Designing a minibinder for a Saccharopolyspora MORN repeat variant

The surface that the binder covered was built mostly from the β-strands of a MORN repeat variant from Saccharopolyspora, together with adjoining loops. Acidic side chains were plentiful there, interspersed with aromatic and other nonpolar groups.

Target sequence: MNEIRVDEDDTEMDETGRVFYQDEPFTGVTVEKARDGSVVSTYSYFAGYPDGPFKEWRSNDQPREEGTMRDGRPVGILREWHPHGQLATETEFDDHGSLIRKNSWTEDGTPD

The starting design was a helical minibinder of 81 residues: MTKEMKELVKLILDFEKEVENASEEEREKIMKKYKEIAEALKNISPYDMQYRIKAFKLLYYADTKDMEGLKKLFNRVRRIR

This is the structural model for those sequences.
Amino acid sequence: MNEIRVDEDDTEMDETGRVFYQDEPFTGVTVEKARDGSVVSTYSYFAGYPDGPFKEWRSNDQPREEGTMRDGRPVGILREWHPHGQLATETEFDDHGSLIRKNSWTEDGTPD
Amino acid sequence: MTKEMKELVKLILDFEKEVENASEEEREKIMKKYKEIAEALKNISPYDMQYRIKAFKLLYYADTKDMEGLKKLFNRVRRIR
């Protein structure tokens, strides 16, 4: 079944952070683009809460962060990058969103 | 809403007020200030993806000095549902 993809600018959130599209809790993917058309982020939601894959980019089209969410918590491997493209962190979460381990690297790729 | 999320929402709203009242010269300093704050805030609630998403947006638009992006973010957070 295909996911529904909407412009994040057409969404709203309430005071609890729950995301709505056309006045309903949103299930699908939001896409945000900057003024120049470059992609800022994609986030997956179920019933208005983060659930599924997400990706975030820097203004230079380099990756900033990506991972997977469940019930508003990170699960699996969450990755972040330094501005020049070197992997900066890998953080592993269990299926309940609890931290298992975290590894970090400097901008030149040396373990931190 | 967690305490950390409430504080982040307030910071986003205070930032908008500060930038709207600033000259072009003052705006540059304010954007840099909030970029540094947003980077630090990302790590306060690292297991709450709603928080991380909003902290990222604040960081992104402060870093790129995109006033229109910040206004969109403020409009998305001020509504009651």

All structures and binding changes described here came from a model's predictions, and none was measured.

Binder helix 3 lay across the strands, presenting Met49, Ile53, Phe56, Lys57 and Tyr60, while helices 2 and 4 brought basic side chains to the target's carboxylates. Each step was compared with the reference, the best design up to that point, and its mutations were carried forward only if they improved on it.

In the first step, the predicted binding outcome for K29E was a wash. Neither lysine nor glutamate at this helix 2 position kept steady contact with the target, which probably explains why the charge could be reversed so harmlessly. The starting design remained the reference.

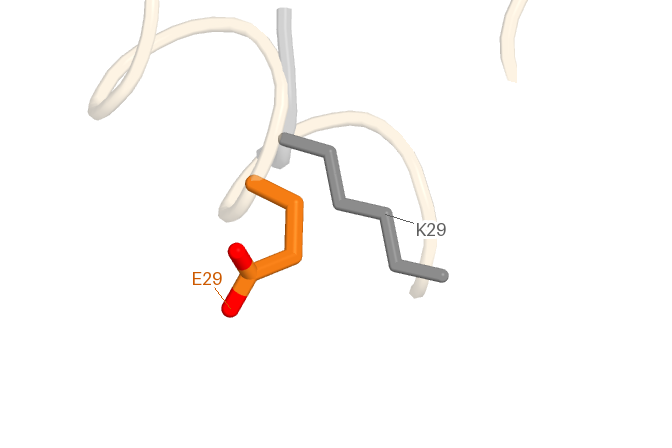
K29E, with the old side chain gray and the new one orange; target residues, blue in close-ups, are too distant to appear here. Here and below, any dashes link polar atoms that lie close in one sampled model; the text goes by what most predictions agree on, which may be fewer bonds.

When F56R was made, predicted binding went down sharply. Binder Phe56, on helix 3, had rested against target Val40, Glu56 and Arg64, and with arginine there the binder could not be placed reliably. An aromatic ring can cover the hydrocarbon portions of charged side chains, whereas arginine may have supplied poorer packing and an unwelcome charge beside target Arg64.

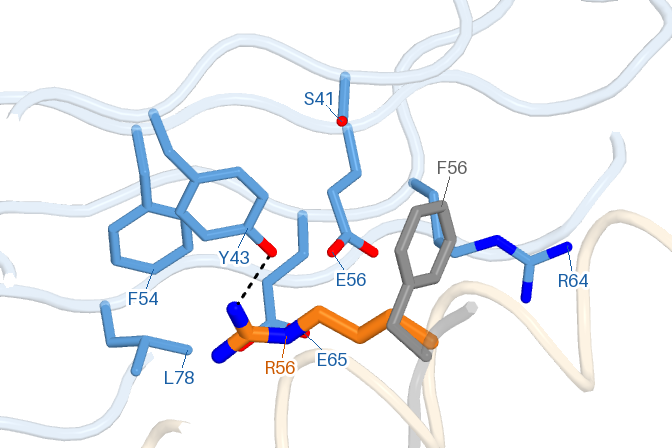
F56R among target residues including Tyr43, Glu56 and Arg64.

With K57S, binding was expected to be far poorer. Binder Lys57, also on helix 3, had formed salt bridges with target Glu8 and Glu32, hydrogen-bonded to Ser41 and lain against Tyr43. The variant had no dependable bound structure, but serine is short and uncharged and presumably could not sustain that network.

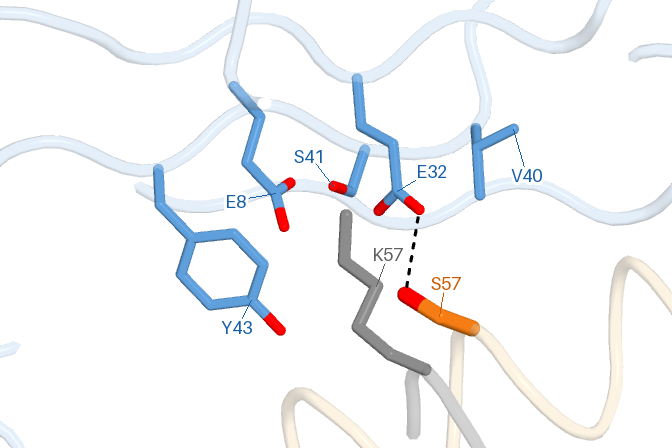
K57S with target Glu8, Glu32, Ser41 and Tyr43.

M1T made for an essentially unchanged binder in the prediction. The binder's terminal methionine had leaned on target Glu15, while threonine found no lasting partner, so that contact appeared dispensable. The mutation was not kept.

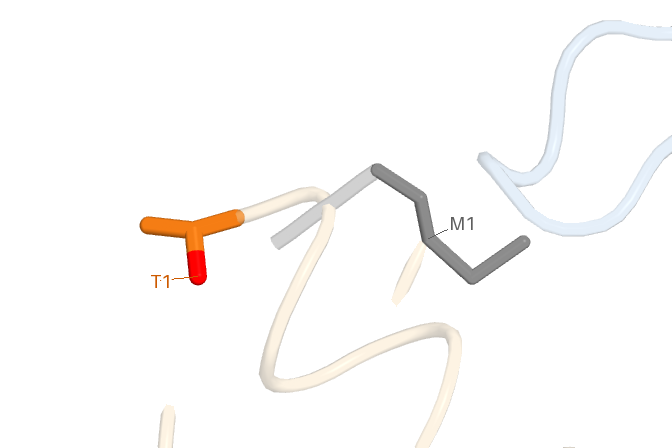
M1T, with the old binder laid onto the new pose and no target residue near enough to draw.

Grafting E39L/K57E/E68K/R76L onto the reference greatly loosened its modelled grip and left its placement uncertain. Binder Glu39 and Glu68 had only grazed the target, but Lys57 and Arg76 had both paired with target Glu8 and Glu32. A glutamate at position 57 would plausibly be repelled there, although this step could not separate that effect from the others.

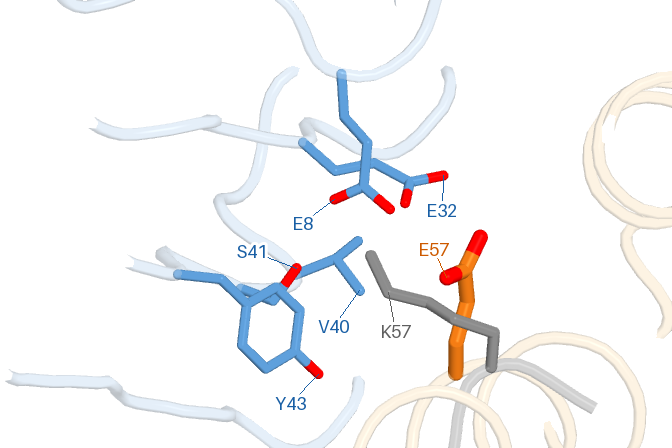
K57E laid onto the earlier pose, beside target Glu8, Glu32 and Tyr43.

The computed effect of M49L/F56Y/Y60M/R81K was to weaken binding severely, and no convincing complex emerged. Binder Met49, early in helix 3, had nestled among target Pro50, Phe54, Met69 and the loop from Gly72 to Pro74. Branched leucine may fit such a site less well than flexible methionine. However, the binder's interface aromatics Phe56 and Tyr60 changed too, as did the unengaged Arg81, so the cause remained open.

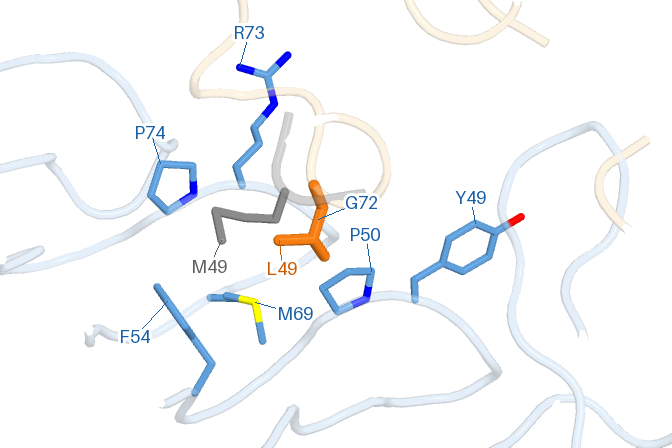
M49L laid onto the earlier pose, among target Pro50, Phe54, Met69 and Pro74.

Relative to the reference, the predicted outcome for R76E was a large gain. Binder Arg76, on helix 4, had formed salt bridges with target Glu8, Asp9 and Glu32; glutamate gave these up and sat near the like charge of Glu8. Elsewhere, binder Gln50 gained contact with target Met13 and traded a hydrogen bond to the Arg18 backbone for one to that of Gly17, while binder Arg52 and Lys57 lost their links to target Glu80 and Ser41, respectively. These contacts did not explain the gain. The Glu76 variant became the reference.

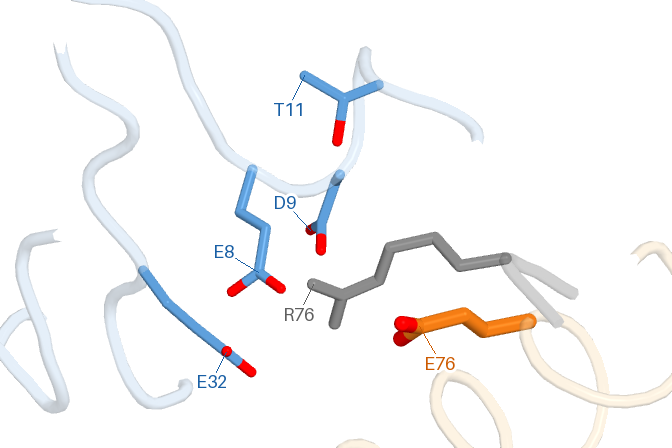
R76E with target Glu8, Asp9, Thr11 and Glu32.

On making Q50I/F56L/L59A/E76D, predicted binding fell steeply, and the binder's position became unreliable. Isoleucine could not reproduce the side-chain hydrogen bond from binder Gln50 to the backbone of target Gly17, and leucine removed the ring at position 56. Either might have mattered, but neither was isolated from the shortening of binder Leu59, at the fringe of target Arg64, or of Glu76, near target Glu8.

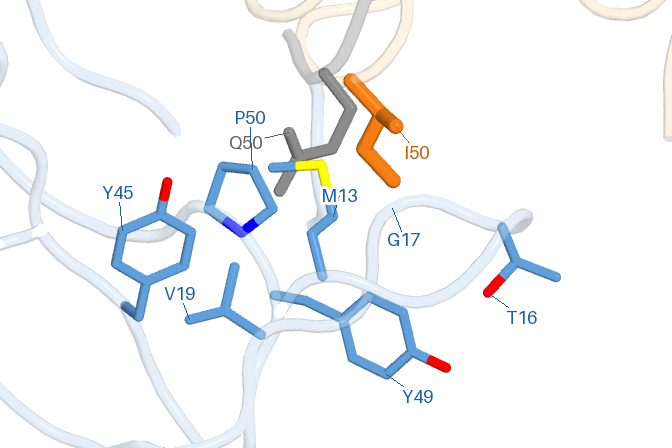
Q50I with target residues including Met13, Gly17 and Pro50.

With K42Y, binding was predicted to be poorer. Binder Lys42, on helix 2, had formed salt bridges with target Glu65 and Glu80. Tyrosine instead hydrogen-bonded to target Glu56 and Glu65 and lay against Glu56 and Arg64. These new contacts apparently did not repay the loss of a positive charge in an acidic patch.

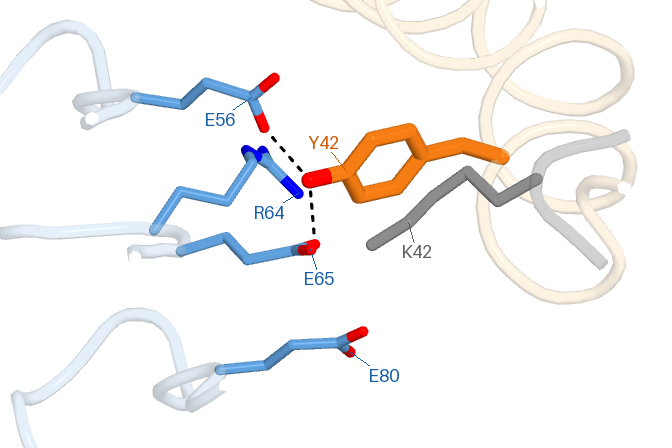
K42Y with target Glu56, Arg64, Glu65 and Glu80.

R52Y made for a far worse binder in the model. On helix 3, the salt bridge from binder Arg52 to target Glu65 became a hydrogen bond. Binder Lys42 also lost its bridge to target Glu80, and binder Met49 lost both its contact with target Phe54 and its backbone hydrogen bond to Gly72. Despite some new packing elsewhere, the bulky neutral ring seemed to disturb the seating of the helix.

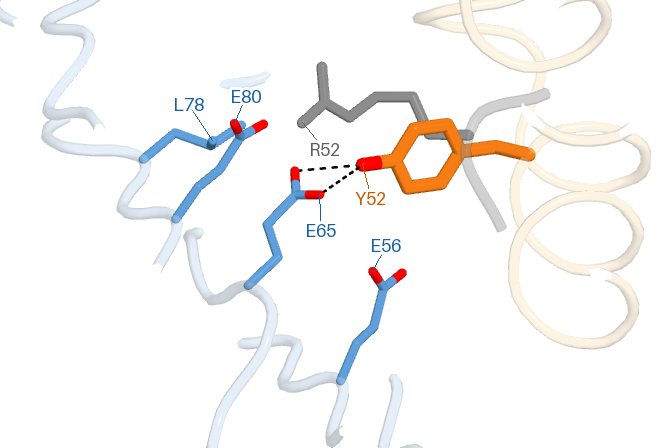
R52Y with target Glu56, Glu65, Leu78 and Glu80.

Adding Q50W/D63Y/T64Y/D66E to the reference loosened its predicted grip greatly, with no trustworthy bound arrangement. Binder Gln50 had fitted against target Met13, Gly17 and Pro50, whereas binder Asp63, Thr64 and Asp66, around the end of helix 3, had merely brushed the target. Every replacement was larger, so crowding was a possible cause, though it could not be assigned to one site.

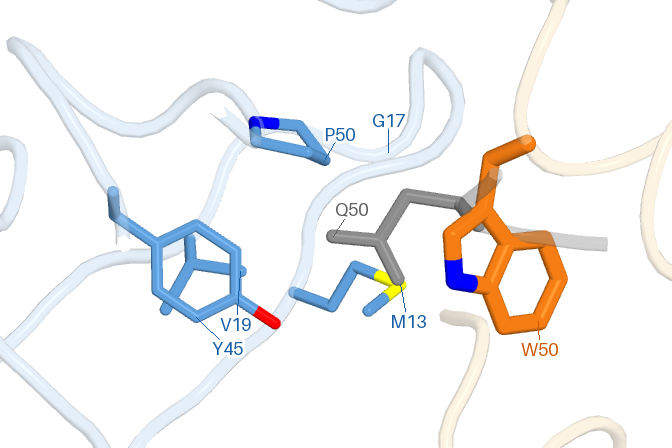
Q50W with target Met13, Gly17, Val19, Tyr45 and Pro50.

What Y60Q did to computed binding was weaken it drastically. The ring of binder Tyr60, late in helix 3, had covered target Val40, Arg58 and Ser59. The variant could not be positioned with confidence, but glutamine probably lacked the broad, flat surface that this patch favored.

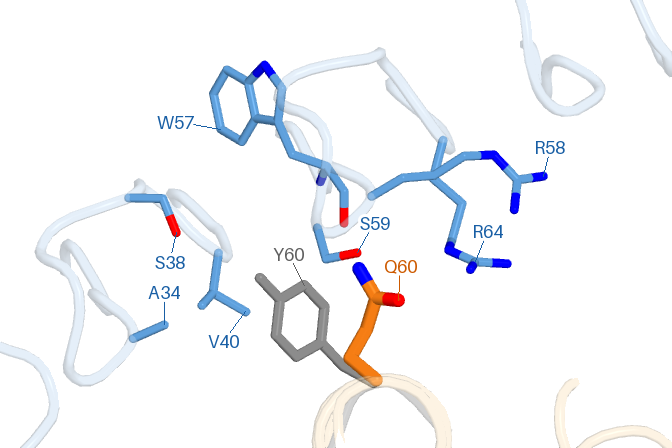
Y60Q laid onto the earlier pose, near target Val40, Arg58 and Ser59.

The predicted outcome for E24P/E36K/E76R/R79A was a gain over the reference. Binder positions 24 and 36, on helix 2, had no steady target contact before or after, and position 79, on helix 4, stayed marginal. The restored Arg76 recovered its salt bridges with target Glu8, Asp9 and Glu32. Binder Lys57 gained packing against target Glu32 and Val40 and a hydrogen bond to Ser41, while binder Lys72 lost its bridge to target Asp9. Since replacing Arg76 had earlier helped, either its value depended on its surroundings or the other mutations outweighed its cost. All four were carried into the new reference.

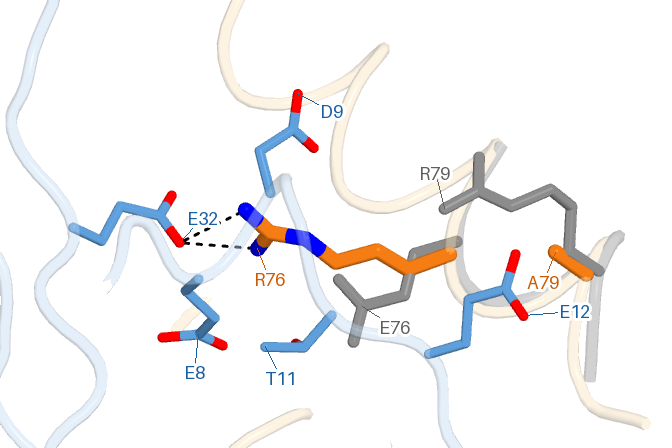
E76R and R79A with target Glu8, Asp9, Thr11, Glu12 and Glu32.

When Y60N was made in this binder, predicted binding dropped a long way. Asparagine abandoned the tyrosine's contacts with target Val40, Arg58 and Ser59 and only skimmed Arg64. Nearby, binder Lys57 lost its packing against target Glu32, Val40 and Tyr43, and new hydrogen bonds from binder Arg76 evidently did not compensate. As with glutamine, a smaller amide seemed a poor substitute for the ring.

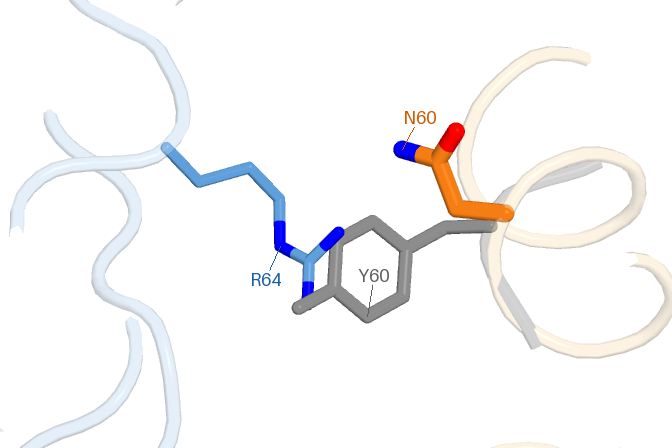
Y60N and target Arg64, with the old binder laid onto the new pose.

With Q50L/I53R/K57S/M67N, binding was expected to be much poorer. Binder Leu50 still touched target Gly17 but lacked the glutamine's hydrogen bond and its contacts with Met13 and Pro50. Binder Arg53 kept the isoleucine's contact with target Tyr43 and added a hydrogen bond to Tyr45, while position 67 stayed out of the interface. Binder Ser57 offered only a hydrogen bond to target Glu32 in place of the lysine's network. Having been damaging alone, K57S was a likely contributor.

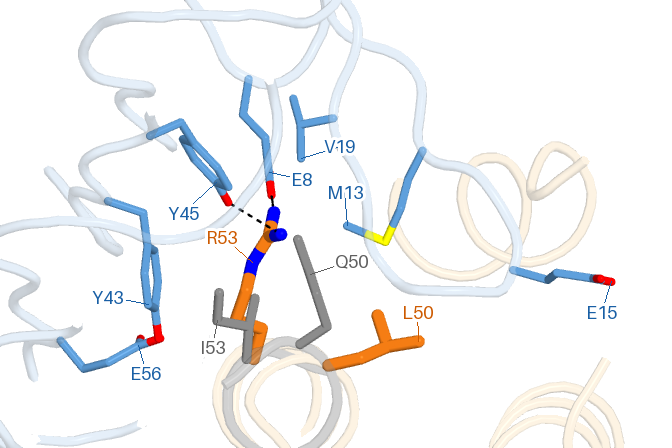
Q50L and I53R with target residues including Met13, Tyr43 and Tyr45.

L59D/Y60N/M67Y/R76M made for a far worse predicted binder, whose placement was unresolved. Binder Leu59 had scarcely reached target Arg64, and binder Met67 had no steady partner. The other mutations removed the Tyr60 ring and the charge of Arg76. The earlier result for Y60N alone suggested that it could account for much of the loss.

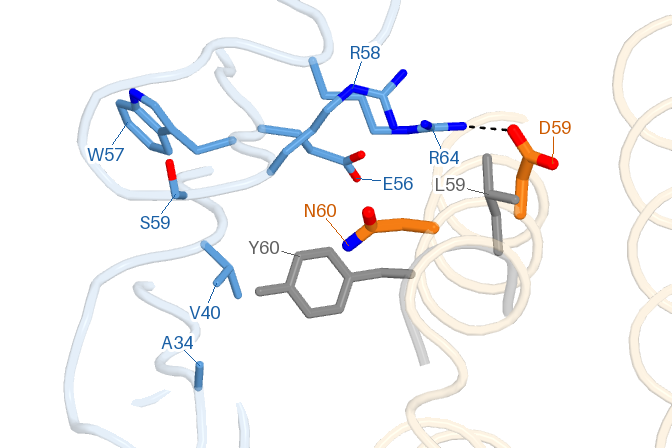
Y60N and L59D with target residues including Val40, Arg58, Ser59 and Arg64.

Introducing F56Q into the reference greatly loosened its modelled grip. Glutamine stayed against target Glu56 and hydrogen-bonded to Arg64 and the backbones of Val40 and Trp57, but the ring's packing against Val40 and Arg64 was gone. Polar groups must shed water to form such bonds, so the exchange may have returned little. Like F56R, this pointed to a preference for a nonpolar ring.

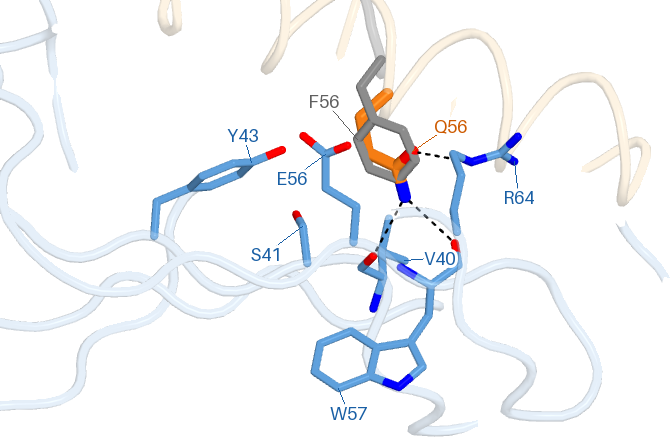
F56Q with target residues including Val40, Glu56, Trp57 and Arg64.

The effect of K36E/Y47L/L59K/A79R was to weaken predicted binding considerably. Binder Tyr47, in the loop before helix 3, had spread over target Phe93, Gly97, Ser98 and Leu99, whereas leucine reached only Pro74 and Phe93. Binder Glu36 and Lys59 had no steady partners. Binder Arg79 met target Glu12 and the Thr11 backbone, while neighboring Ile80 lost contact with target Met13. Reduced packing in either region might have contributed, but no mutation was tested separately.

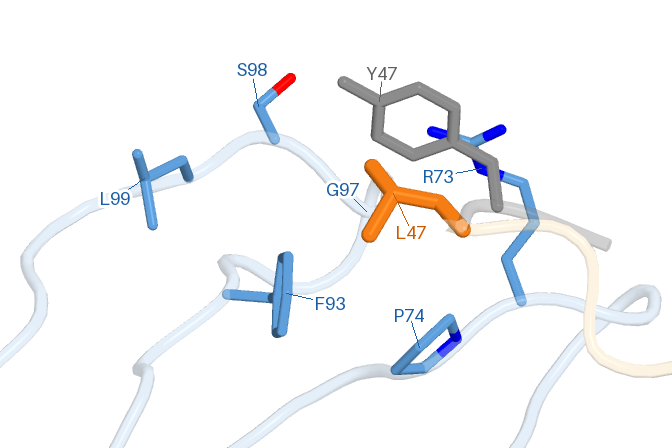
Y47L with target residues including Pro74, Phe93, Gly97 and Leu99.

The best design overall was the reference produced by E24P/E36K/E76R/R79A, and it was predicted to bind far better than the starting design. Because position 76 had returned to arginine, its net mutations were E24P/E36K/R79A.

Final sequence: MTKEMKELVKLILDFEKEVENASPEEREKIMKKYKKIAEALKNISPYDMQYRIKAFKLLYYADTKDMEGLKKLFNRVRAIR

None of these three side chains made substantial contact in the confidently modelled interface. The binder's C-terminus, however, was engaged as it had not been at the start. Binder Ile80 lay against target Met13, Asp14 and Glu15, and binder Arg81 formed salt bridges with target Glu12 and Asp23 and backbone hydrogen bonds with Met13 and Glu15. The mutations may therefore have acted indirectly.

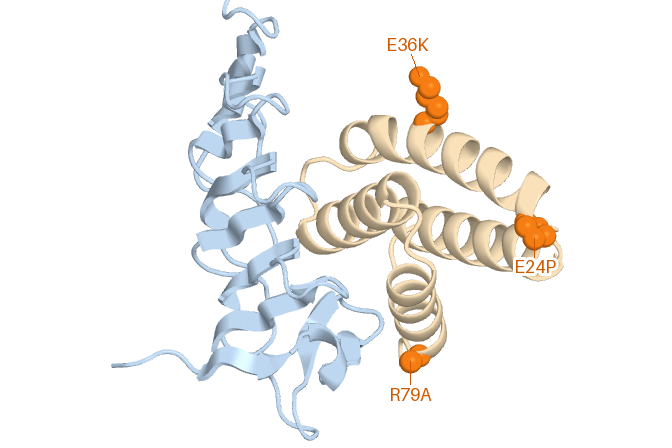
The final complex, with the target pale blue, the binder pale orange and the side chains that differ from the start as orange spheres.

For this target, the predictions favored an interface carried by binder helix 3, with aromatic rings at Phe56 and Tyr60 around target Val40 and a long, positive Lys57 reaching target Glu8 and Glu32. They also favored basic side chains at binder positions 42 and 52, facing target Glu65. Support for the binder's aromatic Tyr47, flexible Met49 and hydrogen-bonding Gln50 was less direct, since these changed only in combinations, and position 76 showed no simple charge preference. The changes to avoid were polar replacements for Phe56 or Tyr60, shortening of Lys57, and tyrosine in place of Lys42 or Arg52, even where the substitute offered new hydrogen bonds.